Mutating a minibinder against a Prochlorococcus tetratricopeptide repeat protein

The target is a tetratricopeptide repeat protein from an unclassified Prochlorococcus, or possibly one domain of it.

Target sequence: AKVLLGDNKGAIADYSKAIAIDPQYFIAYTNRGYPKEQLGDYQGAIADYNKAIAINPQYDTAYTNRGNAKSDLKDYQGAIADFNKAIAINPQYANAYVGRGNVKGKSGDYQGAIADFSKAIEINPQYARAYNNRGAAKGMSGDMQGACADIRRALSLGAKIPPEIQRMCF

Starting minibinder: SSALFSGPRGRAVRRYFERAFDNPDFDDEYRALQDDLNREKLVGVAEETDDPDIREAALEVIRSLEERKAARQ

Predicted complex (target, then binder):
Amino acid sequence: AKVLLGDNKGAIADYSKAIAIDPQYFIAYTNRGYPKEQLGDYQGAIADYNKAIAINPQYDTAYTNRGNAKSDLKDYQGAIADFNKAIAINPQYANAYVGRGNVKGKSGDYQGAIADFSKAIEINPQYARAYNNRGAAKGMSGDMQGACADIRRALSLGAKIPPEIQRMCF
Amino acid sequence: SSALFSGPRGRAVRRYFERAFDNPDFDDEYRALQDDLNREKLVGVAEETDDPDIREAALEVIRSLEERKAARQ
């Protein structure tokens, strides 16, 4: 594993130059927001996502990224609204359902989380993270048999799962 | 289920489940795709622009994006 700090600062510099070249390049704003989040600058990331949305209000990626940043700031209502918008734009965007499910899981709404992760799995049956996260929601809600079935599926799809979790389910 | 979450092993399992929801960094593959799209955009800018300063700036960013792609591999 490598330290990503230098990659993040370099990425910010690169996308800042792309924006200077073309200030209407909404994709570069969202691509600058990612490394800002990785450095913990969630407000700077949200400002970039806001700009991307202002340029292209139909850019589903910017809404999911802003939703994730809002979730990290514990603005769960704002995050849900952004994921809902991404889903309205593209109902087949599995990442938006996983994002919304994660916020619901953080909020203790495990059944709502399970429903969203299940939708992501319907869209992409090879989505190892969605299985892992549905397993987590099932486990937190007391359904350990269901949790382990999902964890076994995530493992079969290549998820890296700690040995103590594996021993629990085998 | 309560026995599963008791003791040091149980707390580790609970923490793992809780951290599953904290995974906003889901998308090394997604980020790689976005870098590729950005590179394609800037290649187009470099090919179409009449401004040598803009061309040079675009090529510099393209090179940096290619270096990051190589570092991921």

Every structure and binding outcome here is computed rather than measured.

Round 1 makes Phe26Tyr in a binder loop, and predicted affinity is essentially unaltered. Phe26 only grazes target Asn68, Asn95 and Arg129, whereas the tyrosine rests against target Tyr34 and hydrogen bonds to Asn65. The new bond may only repay the cost of taking the hydroxyl out of water. The starting design stays.

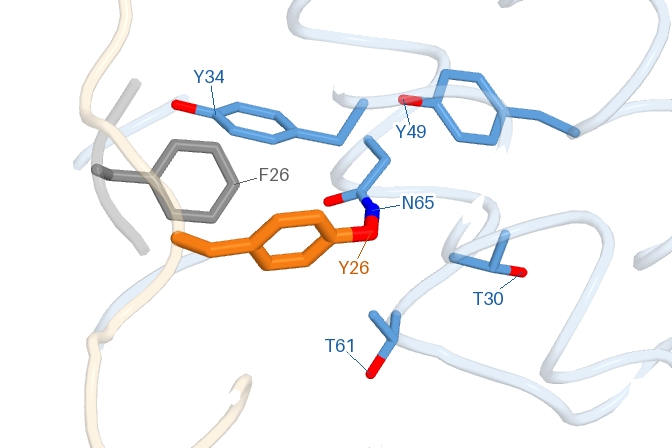
Binder Phe26Tyr near target Tyr34, Thr61 and Asn65, with the old binder overlaid on the new pose, the old side chain gray, the new one orange and target residues blue. These views use one predicted model apiece and draw its polar contacts as dashes; the discussion ignores those that don't recur across predictions.

Round 2 tries Lys41Val + Val61Tyr, in helices 2 and 3, and the modelled interaction is weakened. Binder Lys41 had formed a salt bridge with target Asp22 and leaned on Tyr25, while binder Val61 lay against target Asp14 and Lys17. Lost charge pairing or crowding by the ring could be responsible, but the variant cannot be placed reliably, so both are guesses. Neither mutation is kept.

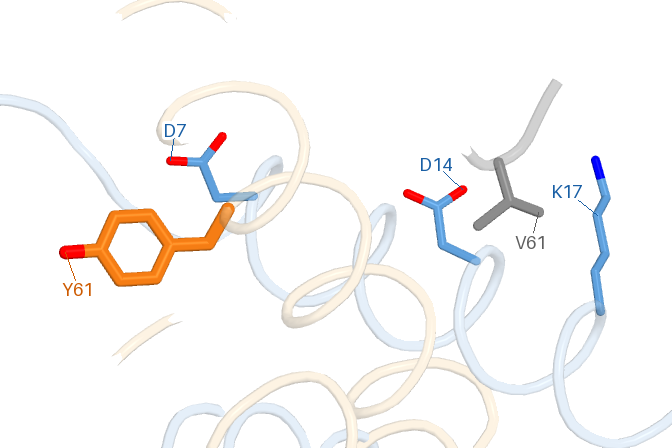
Binder Val61Tyr, overlaid on the earlier design's pose, near target Asp7, Asp14 and Lys17.

Round 3 evaluates Asn38Val in helix 2, and the prediction is strongly favorable. Valine gives up the asparagine's hydrogen bond to target Tyr25 but still sits against Tyr15 and Tyr25, suggesting that these rings prefer a nonpolar neighbor. Nearby, binder Gln34 gains hydrogen bonds to target Asn31 and Tyr59, and binder Leu37 gains a backbone hydrogen bond to target Tyr25. This becomes the best design so far.

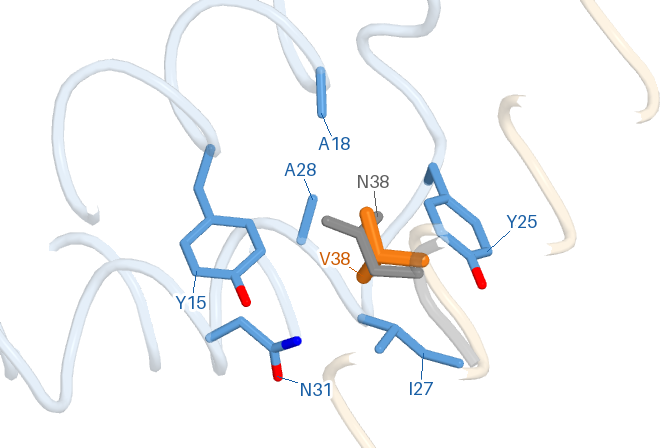
Binder Asn38Val among target Tyr15, Ala18, Tyr25 and Ile27.

In round 4, Glu60Phe in helix 3 appears detrimental to predicted binding. The glutamate forms a salt bridge with target Lys17. Phenylalanine still touches that lysine but cannot balance its positive charge, which probably explains the loss. Glu60 stays.

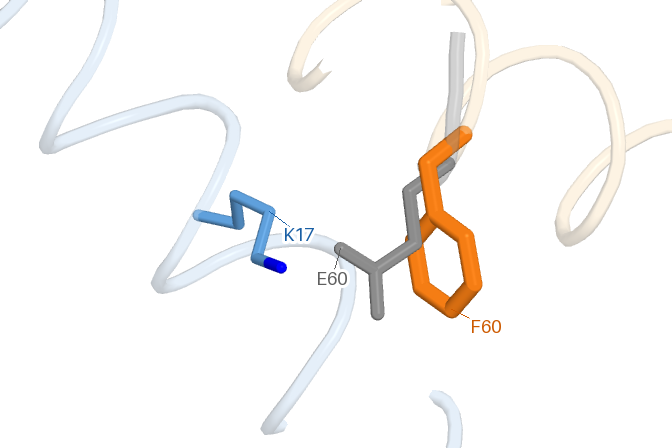
Binder Glu60Phe beside target Lys17.

Round 5 introduces Glu67Ile in helix 3, and the variant is expected to bind about as readily as the best design so far. The glutamate only brushes target Ala1 and Lys2, and isoleucine finds no lasting partner. Little seems to be lost or gained, and the mutation is set aside.

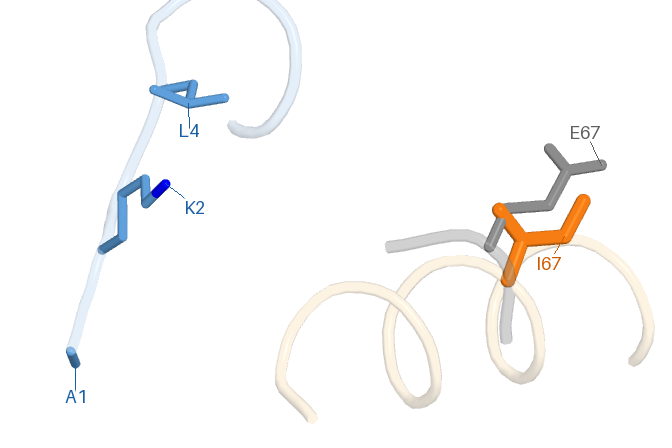
Binder Glu67Ile near target Ala1, Lys2 and Leu4.

Round 6 makes Val38Asn + Glu56Ala, and predicted affinity is compromised. The restored asparagine hydrogen bonds to target Asn31, replacing valine's contacts with Tyr15 and Tyr25, and binder Gln34 loses its bond to target Tyr59. Binder position 56 has no stable contact in either form, so the reversal at 38 is the likelier cause, in line with round 3. Both mutations are dropped.

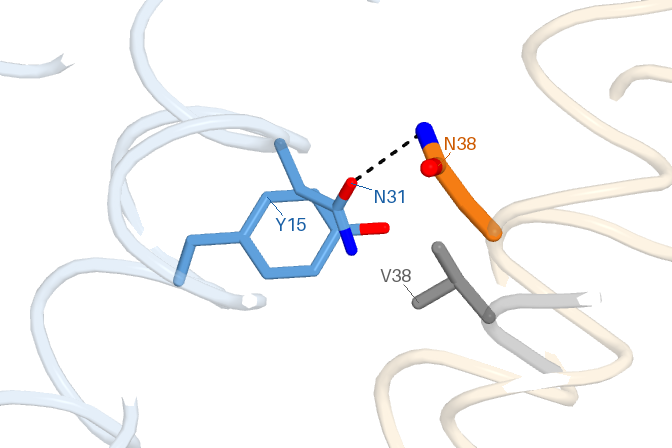
Binder Val38Asn near target Tyr15 and Asn31, with the old binder overlaid on the new pose.

With Asp35Tyr in round 7, the modelled interaction is preserved. This helix 2 aspartate hydrogen bonds to target Tyr15 and Asn31, which the tyrosine hardly reaches. New contacts elsewhere may compensate, including binder Gln34 against target Ile27 and binder Leu65 against target Asp14. The design keeps Asp35.

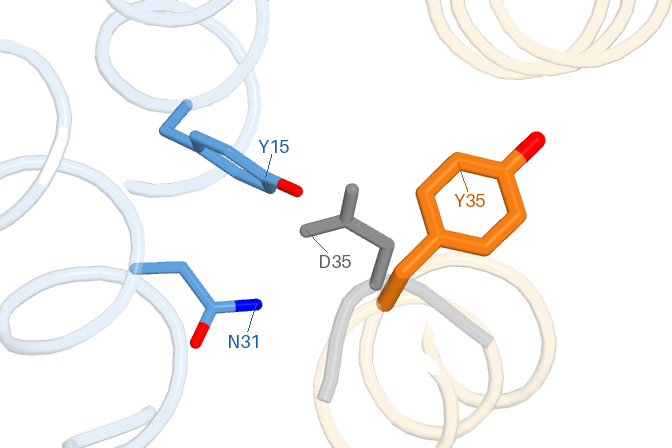
Binder Asp35Tyr beside target Tyr15 and Asn31.

Round 8 evaluates Asp25Glu + Asp28Glu + Leu42Met + Ala57Leu, and the prediction is favorable. In helix 3, Leu57 keeps alanine's contact with target Ile21 and also reaches Lys17. In helix 2, Met42 covers target Ala18 and Ile21 as leucine did, and Glu28 skims target Leu4 where aspartate had no steady partner.

The loop trades partners. Binder Glu25 gives up the aspartate's salt bridge with target Arg129 and hydrogen bond to Tyr127, while binder Asn23 gains hydrogen bonds to target Asp72 and the Asn68 backbone. The larger leucine or the rearranged loop could supply the benefit, but no mutation is isolated. All four are carried forward.

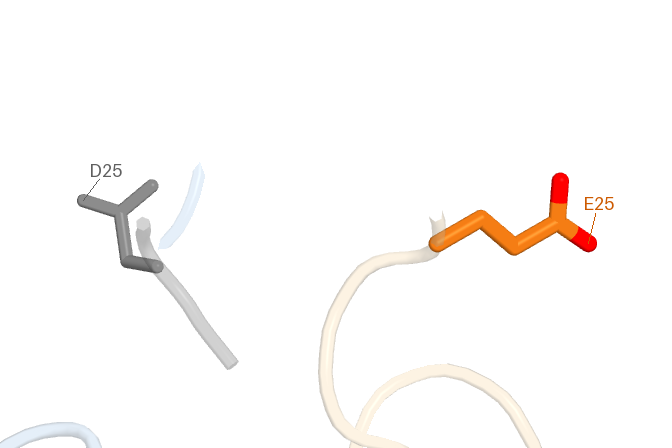
Binder Asp25Glu, with the old binder overlaid on the new pose and no target residue near enough to draw.

In round 9, Val13Ile + Lys69Ala appears beneficial to predicted binding. In helix 1, isoleucine meets target Ile165 and Met168 just as valine did, while position 69 in helix 3 has no steady contact before or after. An extra carbon may fill the hydrophobic patch more snugly, but the unchanged contacts do not reveal which mutation helps. Both join the best design so far.

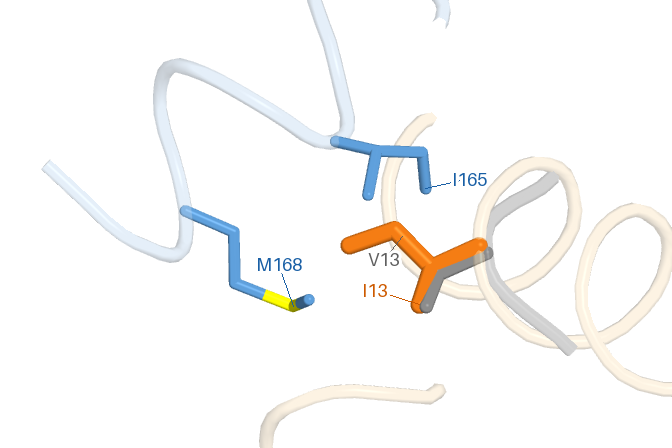
Binder Val13Ile against target Ile165 and Met168.

Round 10 introduces Leu57Tyr + Glu60Tyr, and the variant is expected to bind far less readily than the best design so far. Binder Tyr57 touches target Ile21 but no longer Lys17, and binder Tyr60 lies against that lysine without a salt bridge. As in round 4, a ring seems a poor substitute for the charge, and a second bulky ring may add to the damage. The pair is discarded.

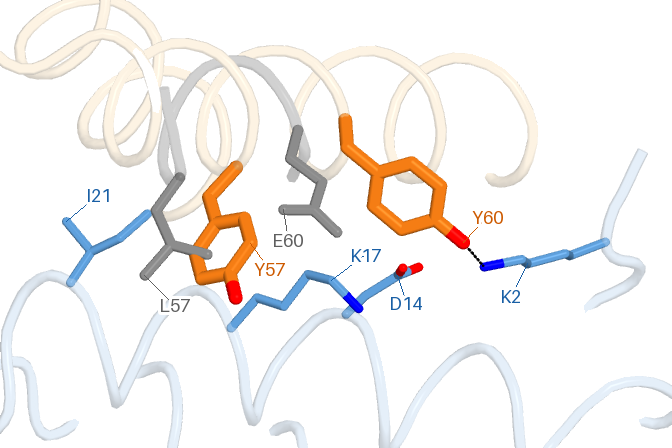
Binder Leu57Tyr + Glu60Tyr near target Asp14, Lys17 and Ile21.

Round 11 combines Ile13Val + Phe26Tyr + Gln34Leu + Glu56Arg, and predicted affinity is about the same. Binder Val13 retains the isoleucine's partners, and Tyr26 adds a hydrogen bond to the backbone of target Gly6. Binder Leu34 preserves glutamine's contacts with target Asn31 and Tyr34, including a backbone hydrogen bond that needs no polar side chain. Binder position 56 remains unengaged. Small effects may cancel, and nothing is carried forward.

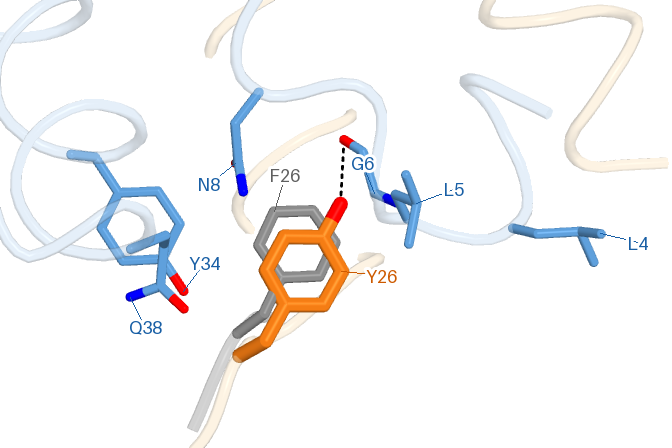
Binder Phe26Tyr near target Gly6, Tyr34 and Gln38.

With Arg31Lys + Arg68Ala in round 12, the modelled interaction is greatly weakened. In helix 2, Arg31 had hydrogen bonded to target Asn8 and the Gly6 backbone, whereas lysine bonds to target Tyr15 instead. In helix 3, Arg68 had formed salt bridges with target Asp7 and Asp14, whereas alanine merely touches target Ala1. Arginine's broad, charged tip can join several partners at once, which probably matters here, though the two losses cannot be separated. Both arginines stay.

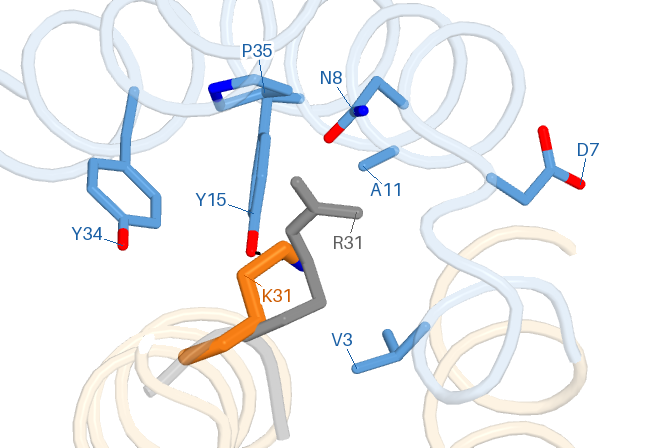
Binder Arg31Lys among target Asp7, Asn8, Ala11 and Tyr15.

Round 13 evaluates Val61Asn in helix 3, and the prediction is unfavorable. Asparagine still contacts target Lys17 and adds a hydrogen bond to the Asp14 backbone. However, binder Leu57 loses touch with target Lys17, and binder Asp27 loses its backbone bond to target Tyr34. Valine may suit the lysine's hydrocarbon stem better than a polar amide does, and it is retained.

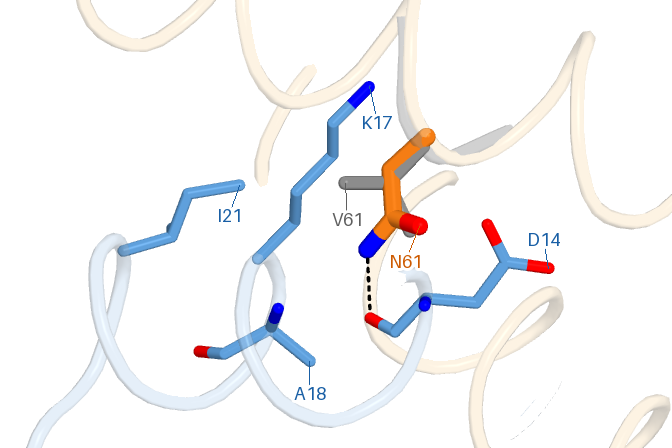
Binder Val61Asn near target Asp14, Lys17, Ala18 and Ile21.

In round 14, Phe26Arg + Ile54Val appears detrimental to predicted binding. Binder Phe26 by now lies against target Gly6, Tyr34 and Gln38, and arginine keeps only Tyr34. In helix 3, Val54 settles against target Ile21, which isoleucine had just grazed. Binder Asp27 again loses its backbone bond, so a disturbed loop is plausible, but either mutation could be responsible. Neither is kept.

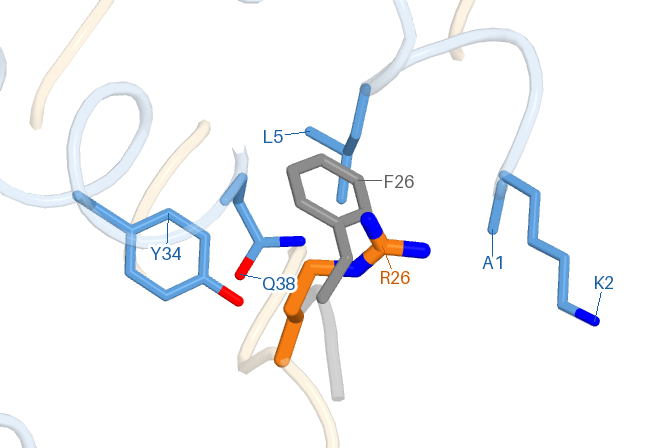
Binder Phe26Arg near target Leu5, Tyr34 and Gln38, with the old binder overlaid on the new pose.

Round 15 introduces Phe26Asp, and the variant is expected to bind about as readily as the best design so far. Aspartate makes only glancing contact with target Tyr34 and Gln38, while binder Arg31 gains contact with target Tyr34 and binder Gln34 gains a hydrogen bond to target Asn31. The ring thus seems dispensable, so its loss alone is unlikely to explain round 14. With no gain from the change, Phe26 stays.

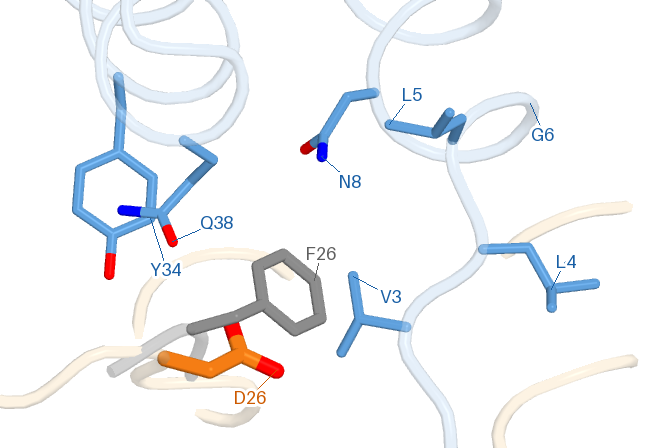
Binder Phe26Asp near target Gly6, Tyr34 and Gln38.

Round 16 makes Tyr30Met + Arg31His in helix 2, and predicted affinity is compromised. Binder Tyr30 had rested on target Tyr34 and hydrogen bonded to Asn65, while binder Arg31 had bonded to target Gly6 and Asn8. Both replacements scarcely reach the target, and binder Asn23 also loses its bonds to target Asn68 and Asp72. These losses probably account for the decline, in unknown shares, and the pair is dropped.

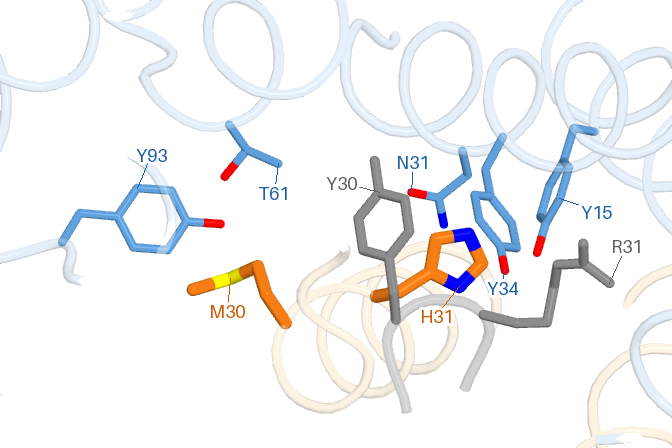
Binder Tyr30Met + Arg31His near target Tyr15, Asn31, Tyr34, Thr61 and Tyr93, with the old binder overlaid on the new pose.

The best design overall comes from round 9 and is predicted to bind far better than the start. It carries Val13Ile + Asp25Glu + Asp28Glu + Asn38Val + Leu42Met + Ala57Leu + Lys69Ala.

Final sequence: SSALFSGPRGRAIRRYFERAFDNPEFDEEYRALQDDLVREKMVGVAEETDDPDIRELALEVIRSLEERAAARQ

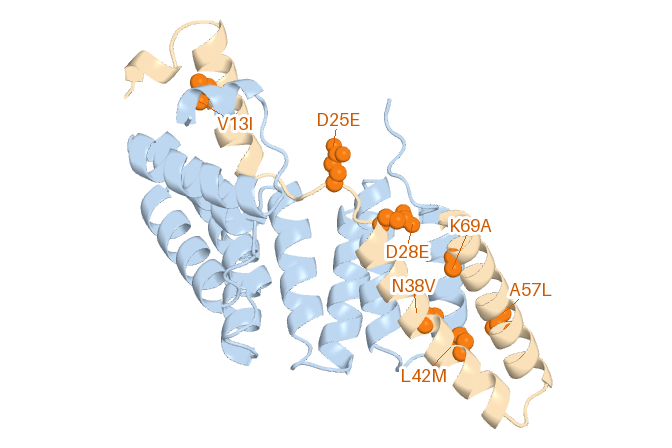
The whole final complex, with the target pale blue, the binder pale orange and side chains that differ from the start as orange spheres.

The predictions favor nonpolar, nonaromatic side chains against target Tyr15, Ala18, Ile21 and the stem of Lys17. The clearest case is valine at binder position 38, with Val61 also preferred over asparagine. Binder Met42 and Leu57 fit this picture, though their support comes only from a combined change. The same caution applies to binder Ile13, which faces target Ile165 and Met168. Further along helix 1, Phe17 lies against target Met140 and Met144, and binder Phe21 against target Phe117 and Ala136. Both rings look like anchors, but neither is tested.

Around these patches, the predictions favor matched charges and side chains long enough to reach polar partners. Binder Glu60 pairs with target Lys17. On the evidence of paired mutations, it also seems best to keep binder Arg68 for target Asp7 and Asp14, binder Arg31 for target Gly6 and Asn8, binder Tyr30 for target Tyr34 and Asn65 and, less certainly, binder Lys41 for target Asp22.

Binder positions 26, 35 and 67 tolerate some changes without predicted gain, and an extra hydrogen bond is no guarantee of improvement. The predictions favor designs that avoid asparagine at 38 or 61, aromatic rings in place of Glu60, and shorter substitutes for the arginines at 31 and 68.